# Mutating a nanobody against reactive intermediate/imine deaminase

The starting design is a 112-residue nanobody that sits against helices and adjoining loops of its target, reactive intermediate/imine deaminase. All structures and binding changes described here are computational predictions, not observations.

Target sequence: MITPVTTDKAPKAIGPYSQAARAENFLFISGQISIDPSTNELQLFSGNATEQAKLVLKNLGAILASEKLTPNHVVKTTIFLKSMNDFAAINDVYANFFGTHKPARATVEVARLPKDVAVEIEAIACYT

Starting design: EVQLVESGGGLVQAGGSLRLSCVASGITIKNDILAWYRQPPGNERDWVATINDDDAWYADSVKGRFTVSRDNAKNTLYLQMNSLEPEDTATYYCWDYDHFIWGQGTLVTVSS

This is the structural model for those sequences.
Amino acid sequence: MITPVTTDKAPKAIGPYSQAARAENFLFISGQISIDPSTNELQLFSGNATEQAKLVLKNLGAILASEKLTPNHVVKTTIFLKSMNDFAAINDVYANFFGTHKPARATVEVARLPKDVAVEIEAIACYT
Amino acid sequence: EVQLVESGGGLVQAGGSLRLSCVASGITIKNDILAWYRQPPGNERDWVATINDDDAWYADSVKGRFTVSRDNAKNTLYLQMNSLEPEDTATYYCWDYDHFIWGQGTLVTVSS
């Protein structure tokens, strides 16, 4: 059975997708961008990739928390970057969020991201 | 300066209790998702408990023995630890998911 997941503490879905979907023992989390969930407004921080990544990971964390999960339950992440020049800065924010936990990860540079953001992160988590 | 400061750690015998505090300064934790983690000597940091609004949940190893709570007026997160076991020996950290801040840690040692 596939169950959509929603929380008011993460950006509302504004299209044909769920914030996350639970299937069996896994949670599939939609790619997060730097939207402030309290205003539902995009926050570009003048193009600062570090500040965008903090908000992205906060949104990811809120979705995890809504399912009583933690960053330690994340098994896979994919990081989409507008520019690989931002990798080191984003990696520092990412490492701070996950602590010593190390999900499987891919990082790629892309031609364009939604709303011209600098970073998008999606994740897969595993219950227990 | 923005920081989280843990206190209340120490040496306690098995079966004993401790209450940890995590005091926030420079930020307000009222609406934040907050957690306790612990790092046993020589091991990775393990999740212990999370609180979001009035909802709290726990790692299986501590359920029924530990209680997380928050006092918004004191800007403080608590961890009440009862029926302590030697396996609970670790440095305990608080974490704020909203502000991306770890505390410095407080050591808990449980002797047999």

Numbering runs sequentially along each chain, without an antibody scheme. The binder's CDR1 rests on target Ala62 and Ala65, CDR2 reaches target Lys9 and Lys68, and CDR3 covers the surface around target Lys58, Pro71, Asn96 and Phe97. Framework residues Arg45, Trp47 and Trp102 also touch the target.

Each candidate carries mutations of the template, the best binder so far, and replaces it only if predicted to be better.

## 1. Positions 97 and 98

The candidate has phenylalanine in place of Tyr97, which lies against target Pro71 and Phe97, and threonine in place of Asp98, which forms a salt bridge with target Lys58. Predicted affinity falls sharply. No reliable binding geometry emerges; losing the hydroxyl, the charge or both could be responsible.

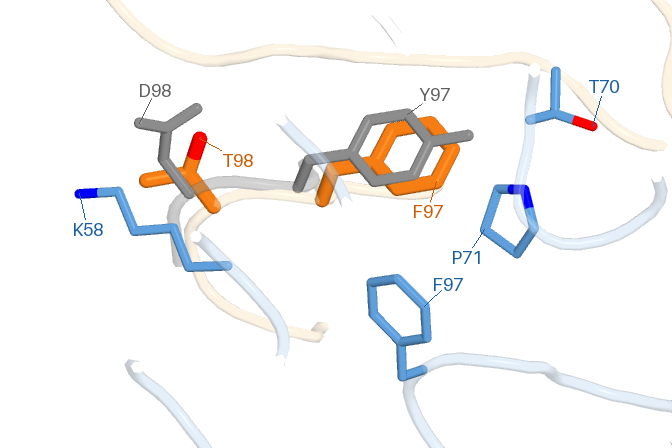
Phenylalanine in place of Tyr97 and threonine in place of Asp98, with old side chains gray, new ones orange, and target residues, including Lys58, Pro71 and Phe97, blue. Throughout, dashed lines are the polar contacts of just the one model drawn; the description keeps to bonds found in a majority of the models.

## 2. Positions 52 and 57

Histidine goes in place of Asn52, which hydrogen-bonds to target Lys9, and phenylalanine in place of Trp57, which contacts target Ala65 and Lys68 and hydrogen-bonds to the latter's backbone. The pair is predicted to be strongly deleterious. The binder's placement becomes uncertain, perhaps because these hydrogen bonds are disturbed.

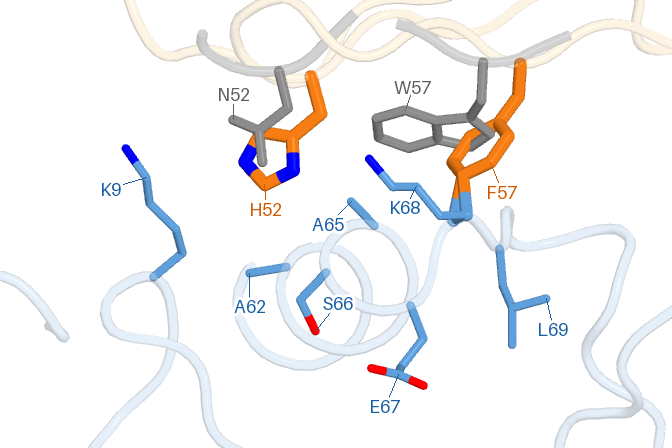
Histidine in place of Asn52 and phenylalanine in place of Trp57, near target Lys9, Ala65 and Lys68.

## 3. Position 57

Phenylalanine in place of Trp57, beside target Ala65 and Lys68, now comes alone. Predicted affinity falls, and the new contacts are unresolved. Phenylalanine lacks the indole NH that donates a hydrogen bond, which may matter in this template.

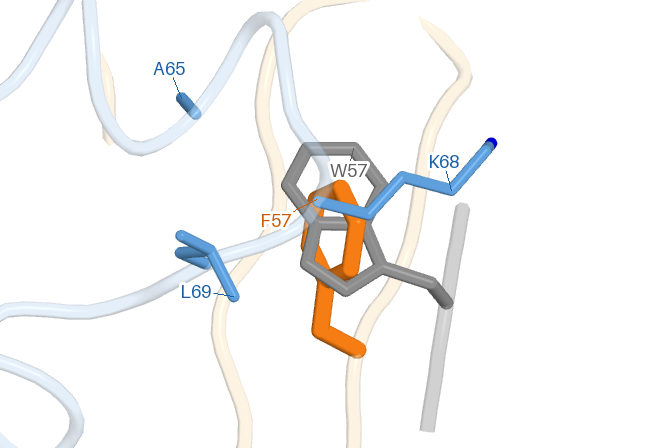
Phenylalanine in place of Trp57, near target Ala65 and Lys68.

## 4. Positions 97 and 100

Threonine stands in place of Tyr97, which contacts target Pro71 and Phe97, and asparagine in place of Phe100, which lies against target Lys54, Leu57, Lys58, Val93 and Phe97. The pair is predicted to be beneficial, and both mutations enter the template.

Thr97 only grazes the target. Asn100 keeps a backbone hydrogen bond to target Asn96, adds one through its side chain, and rests against target Asn96 and Phe97. Binder Arg45 also settles against target Thr100, and binder Trp95 against target Pro71. Smaller side chains may allow a closer fit, though neither mutation can be credited separately.

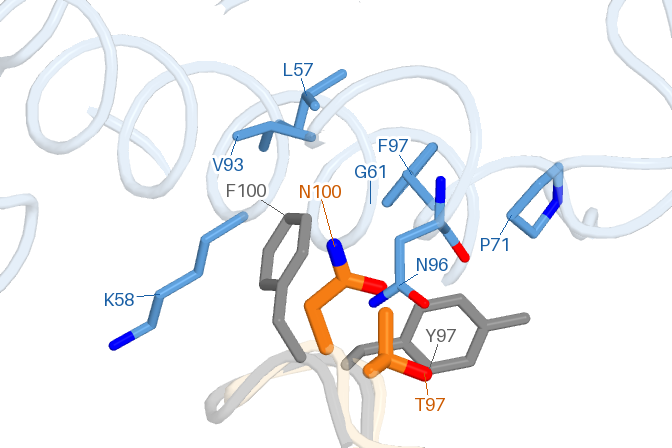
Threonine in place of Tyr97 and asparagine in place of Phe100, near target Pro71, Asn96 and Phe97.

## 5. Position 53

The mutation is isoleucine in place of Asp53, the salt-bridge partner of target Lys9. Predicted affinity falls steeply, leaving no dependable model of the complex. A hydrocarbon side chain cannot pair with the lysine's charge, which probably explains the loss.

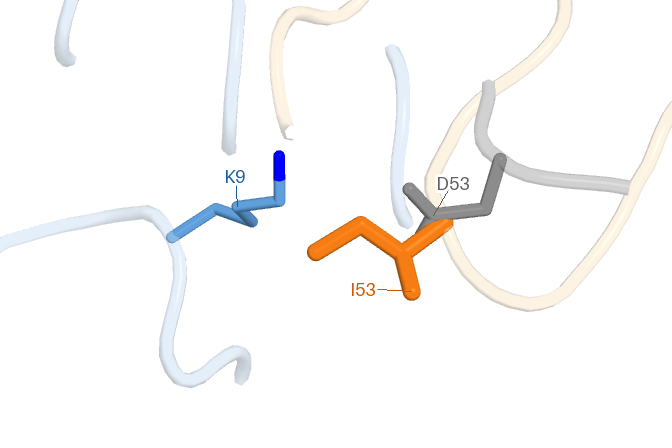
Isoleucine in place of Asp53, beside target Lys9.

## 6. Positions 52 and 100

Glycine comes in place of Asn52, which bonds to target Lys9, and proline in place of Asn100, which engages target Asn96 and Phe97. Together they are predicted to be highly deleterious. The interface is unresolved, but lost hydrogen bonds are plausible: glycine has no side chain, and proline no backbone NH.

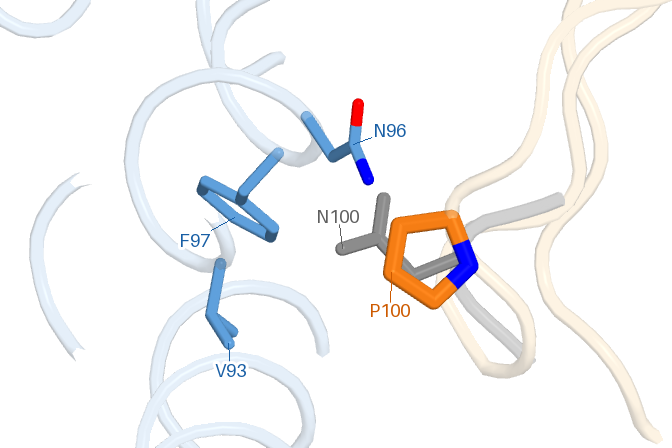
Proline in place of Asn100, near target Val93, Asn96 and Phe97.

## 7. Positions 57 and 98

This candidate has glutamate in place of Trp57, next to target Ala65 and Lys68, and tyrosine in place of Asp98, which now touches target Lys58 without a salt bridge. Predicted affinity falls greatly, with no clear docking arrangement. Glutamate gives up an aromatic surface and tyrosine a negative charge; either could be costly.

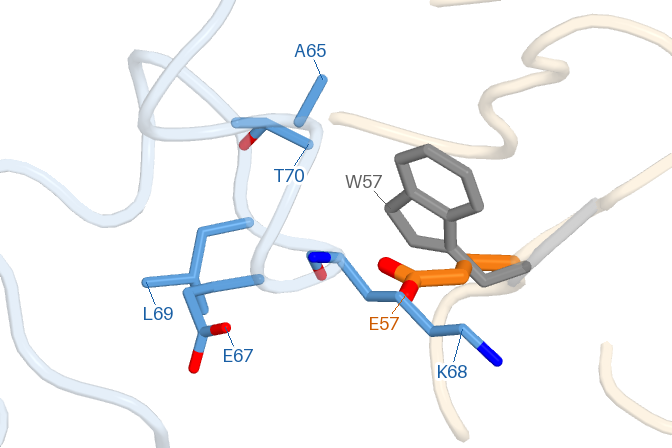
Glutamate in place of Trp57, overlaid on the template's pose near target Ala65 and Lys68.

## 8. Positions 57 and 97

Phenylalanine in place of Trp57, which contacts target Ala65 and Lys68, accompanies tyrosine in place of Thr97, which brushes target Gly61 and Phe97. The combination is predicted to be severely deleterious. Its contacts cannot be assigned. The restored tyrosine may fit poorly alongside binder Asn100, or the missing indole may contribute.

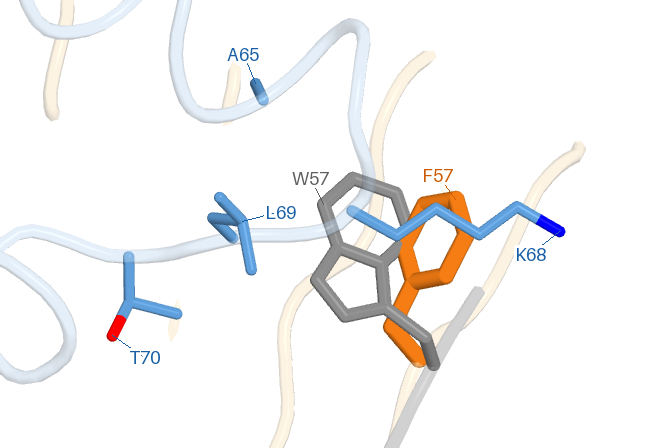
Phenylalanine in place of Trp57, overlaid on the template's pose near target Ala65 and Lys68.

## 9. Position 53

Proline goes in place of Asp53, which pairs with target Lys9. Predicted affinity falls sharply, and the binder has no well-defined position. Proline may distort the loop, but the similar result with isoleucine suggests that the lost salt bridge matters.

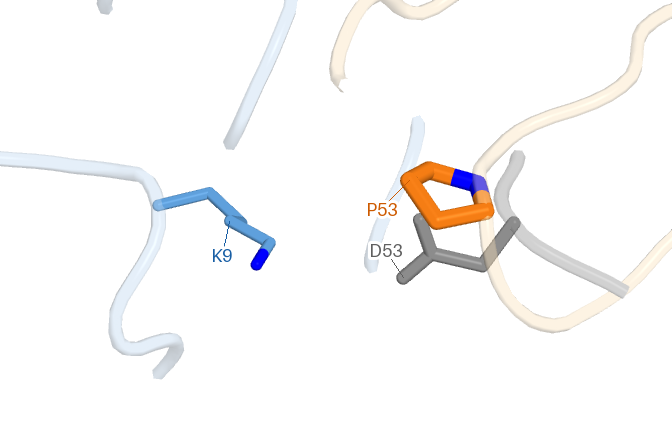
Proline in place of Asp53, beside target Lys9.

## 10. Positions 55 and 95

Tyrosine appears in place of Asp55, salt-bridged to target Lys68, and serine in place of Trp95, which covers target Pro71 and Phe97. These mutations are predicted to be strongly deleterious. No trustworthy complex results, and the likely costs of losing a charge pair and hydrophobic cover cannot be separated.

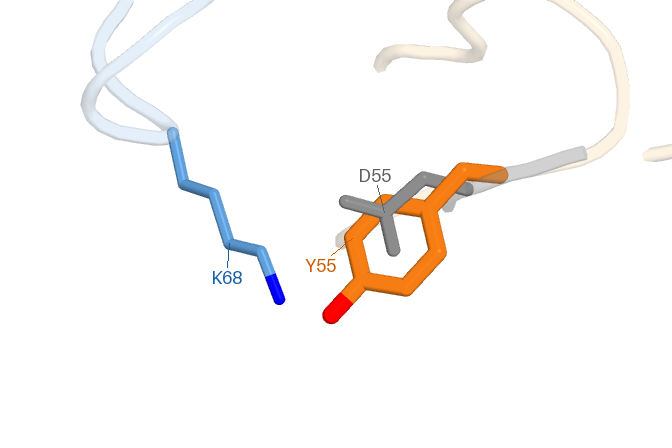
Tyrosine in place of Asp55, overlaid on the template's pose beside target Lys68.

## 11. Position 33

Here methionine stands in place of Ile33, which rests on target Ala62 and Ala65. Predicted affinity falls far below the template's, and the binding geometry becomes doubtful. Both residues are hydrophobic, so shape may be decisive: compact, branched isoleucine could suit these alanines better than a long, flexible chain.

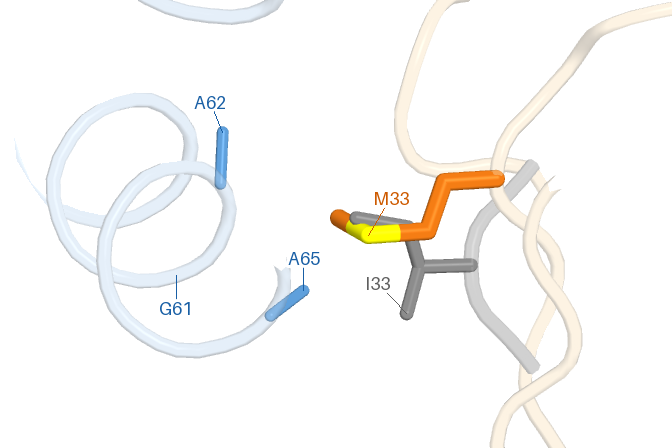
Methionine in place of Ile33, near target Gly61, Ala62 and Ala65.

## 12. Positions 31 and 52

Leucine comes in place of Asn31, which just reaches target Lys9, and glutamate in place of Asn52, which hydrogen-bonds to it. The pair is predicted to be highly deleterious, with no credible placement. Although its charge complements lysine, glutamate may be too long or repel binder Asp53. Leucine could also be at fault.

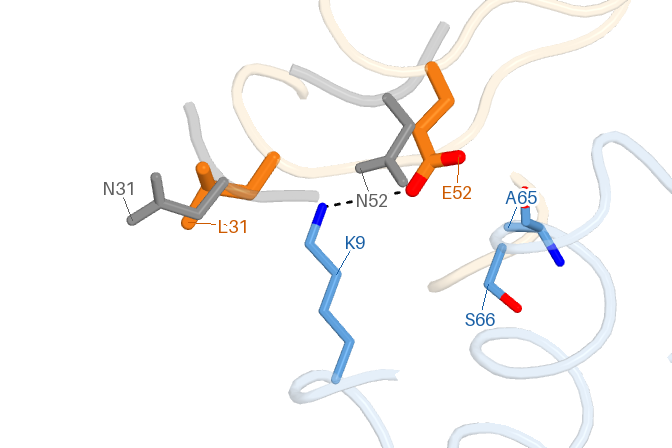
Leucine in place of Asn31 and glutamate in place of Asn52, near target Lys9, Ala65 and Ser66.

## 13. Positions 28 and 57

Serine in place of Thr28, which has no consistent target contact, joins phenylalanine in place of Trp57, which contacts target Ala65 and Lys68. Predicted affinity rises, and this candidate becomes the template.

Ser28 still makes no lasting contact. Phe57 leans on target Lys68 but gives up the hydrogen bond and the packing against target Ala65, while binder Arg45 loses a backbone hydrogen bond to target Asn72. These contacts do not explain the gain. Given candidates 2, 3 and 8, the effect of Phe57 appears to depend on the surrounding sequence.

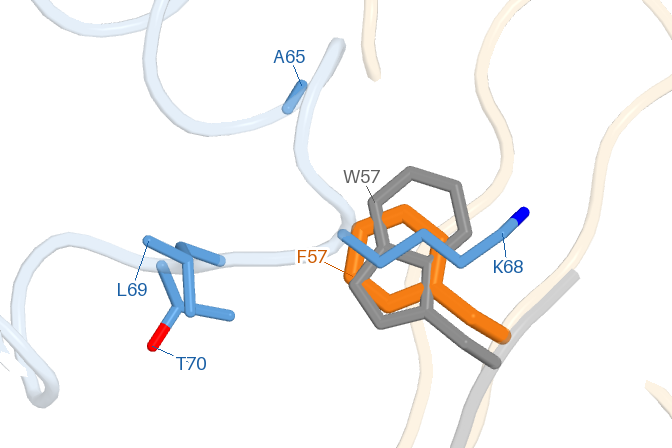
Phenylalanine in place of Trp57, near target Ala65, Lys68 and Thr70.

## 14. Positions 98 and 100

Tryptophan goes in place of Asp98, beside target Lys58, and threonine in place of Asn100, which now hydrogen-bonds to target Asn96 and the backbone of target Val93 and Phe97. Predicted affinity falls steeply, and the interface is undefined. Tryptophan may crowd the lysine, or threonine may be too short to sustain those bonds.

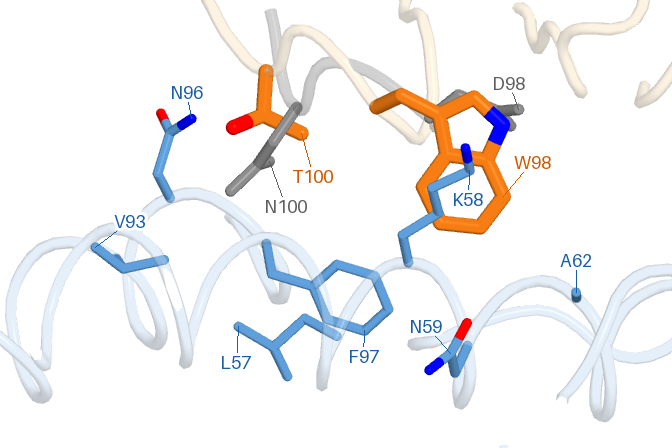
Tryptophan in place of Asp98 and threonine in place of Asn100, overlaid on the template's pose near target Lys58, Asn96 and Phe97.

## 15. Position 56

The mutation is proline in place of Ala56, which makes no persistent target contact. It is predicted to be beneficial and joins the template. Pro56 only skims target Lys68, while binder Arg45 regains its backbone hydrogen bond to target Asn72. Proline restricts backbone motion and may hold CDR2 in a suitable shape.

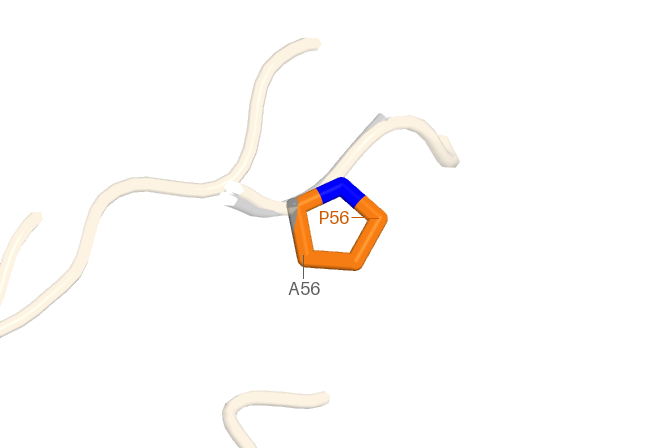
Proline in place of Ala56, with no target residue close enough to show.

## 16. Positions 97 and 100

Serine stands in place of Thr97, lightly touching target Gly61 and Phe97, and tyrosine in place of Asn100, bonded to target Val93, Asn96 and Phe97. Predicted affinity falls sharply.

Ser97 grazes target Lys58. Tyr100 reaches target Lys54 and Leu57 and keeps the bonds to the backbone of target Val93 and Phe97, but loses those to target Asn96. Binder Arg45 loses its bond to target Asn72, and binder Trp95 its packing against target Pro71. The larger ring may displace neighbouring contacts, although serine's share is unknown.

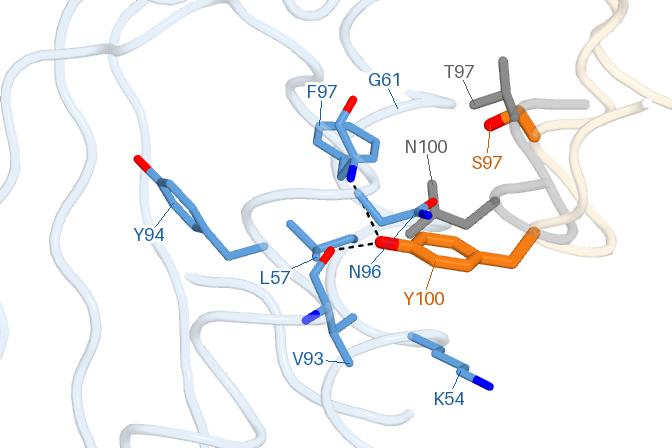
Serine in place of Thr97 and tyrosine in place of Asn100, near target Lys54, Leu57, Asn96 and Phe97.

## The final design and what the predictions favor

Candidate 15 is the best design, with predicted binding far better than at the start. It carries Ser28, Pro56, Phe57, Thr97 and Asn100.

Final design: EVQLVESGGGLVQAGGSLRLSCVASGISIKNDILAWYRQPPGNERDWVATINDDDPFYADSVKGRFTVSRDNAKNTLYLQMNSLEPEDTATYYCWDTDHNIWGQGTLVTVSS

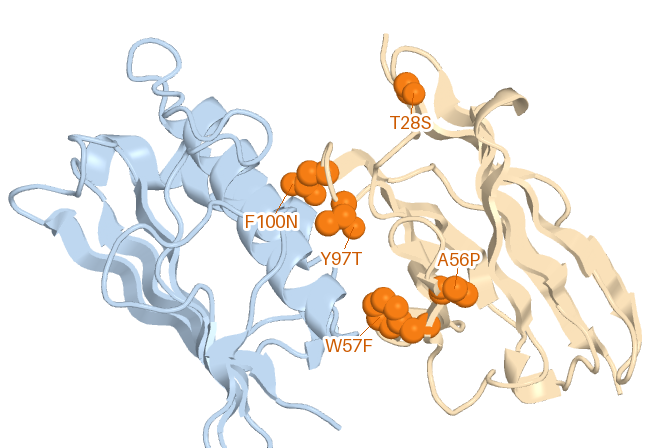
The final complex, with the target pale blue, the binder pale orange and side chains that differ from the start as orange spheres.

The predictions favor polar and acidic partners for the target's lysines: binder Asn52 and Asp53 at Lys9, Asp55 at Lys68, and Asp98 at Lys58. The evidence is clearest for Asp53, the only one of these mutated alone.

For nonpolar contacts, they favor branched Ile33 on target Ala62 and Ala65, and probably the broad ring of Trp95 on target Pro71 and Phe97. An aromatic residue at binder position 57 suits target Lys68, with the preferred ring depending on context, and proline is favored just before it. In CDR3, the small polar pair Thr97 and Asn100 is preferred, with the amide bonding around target Asn96.

The predictions argue against removing the charge at binder position 53, putting methionine at 33, or returning to bulky rings at 97 and 100, although those rings are tested only alongside other mutations.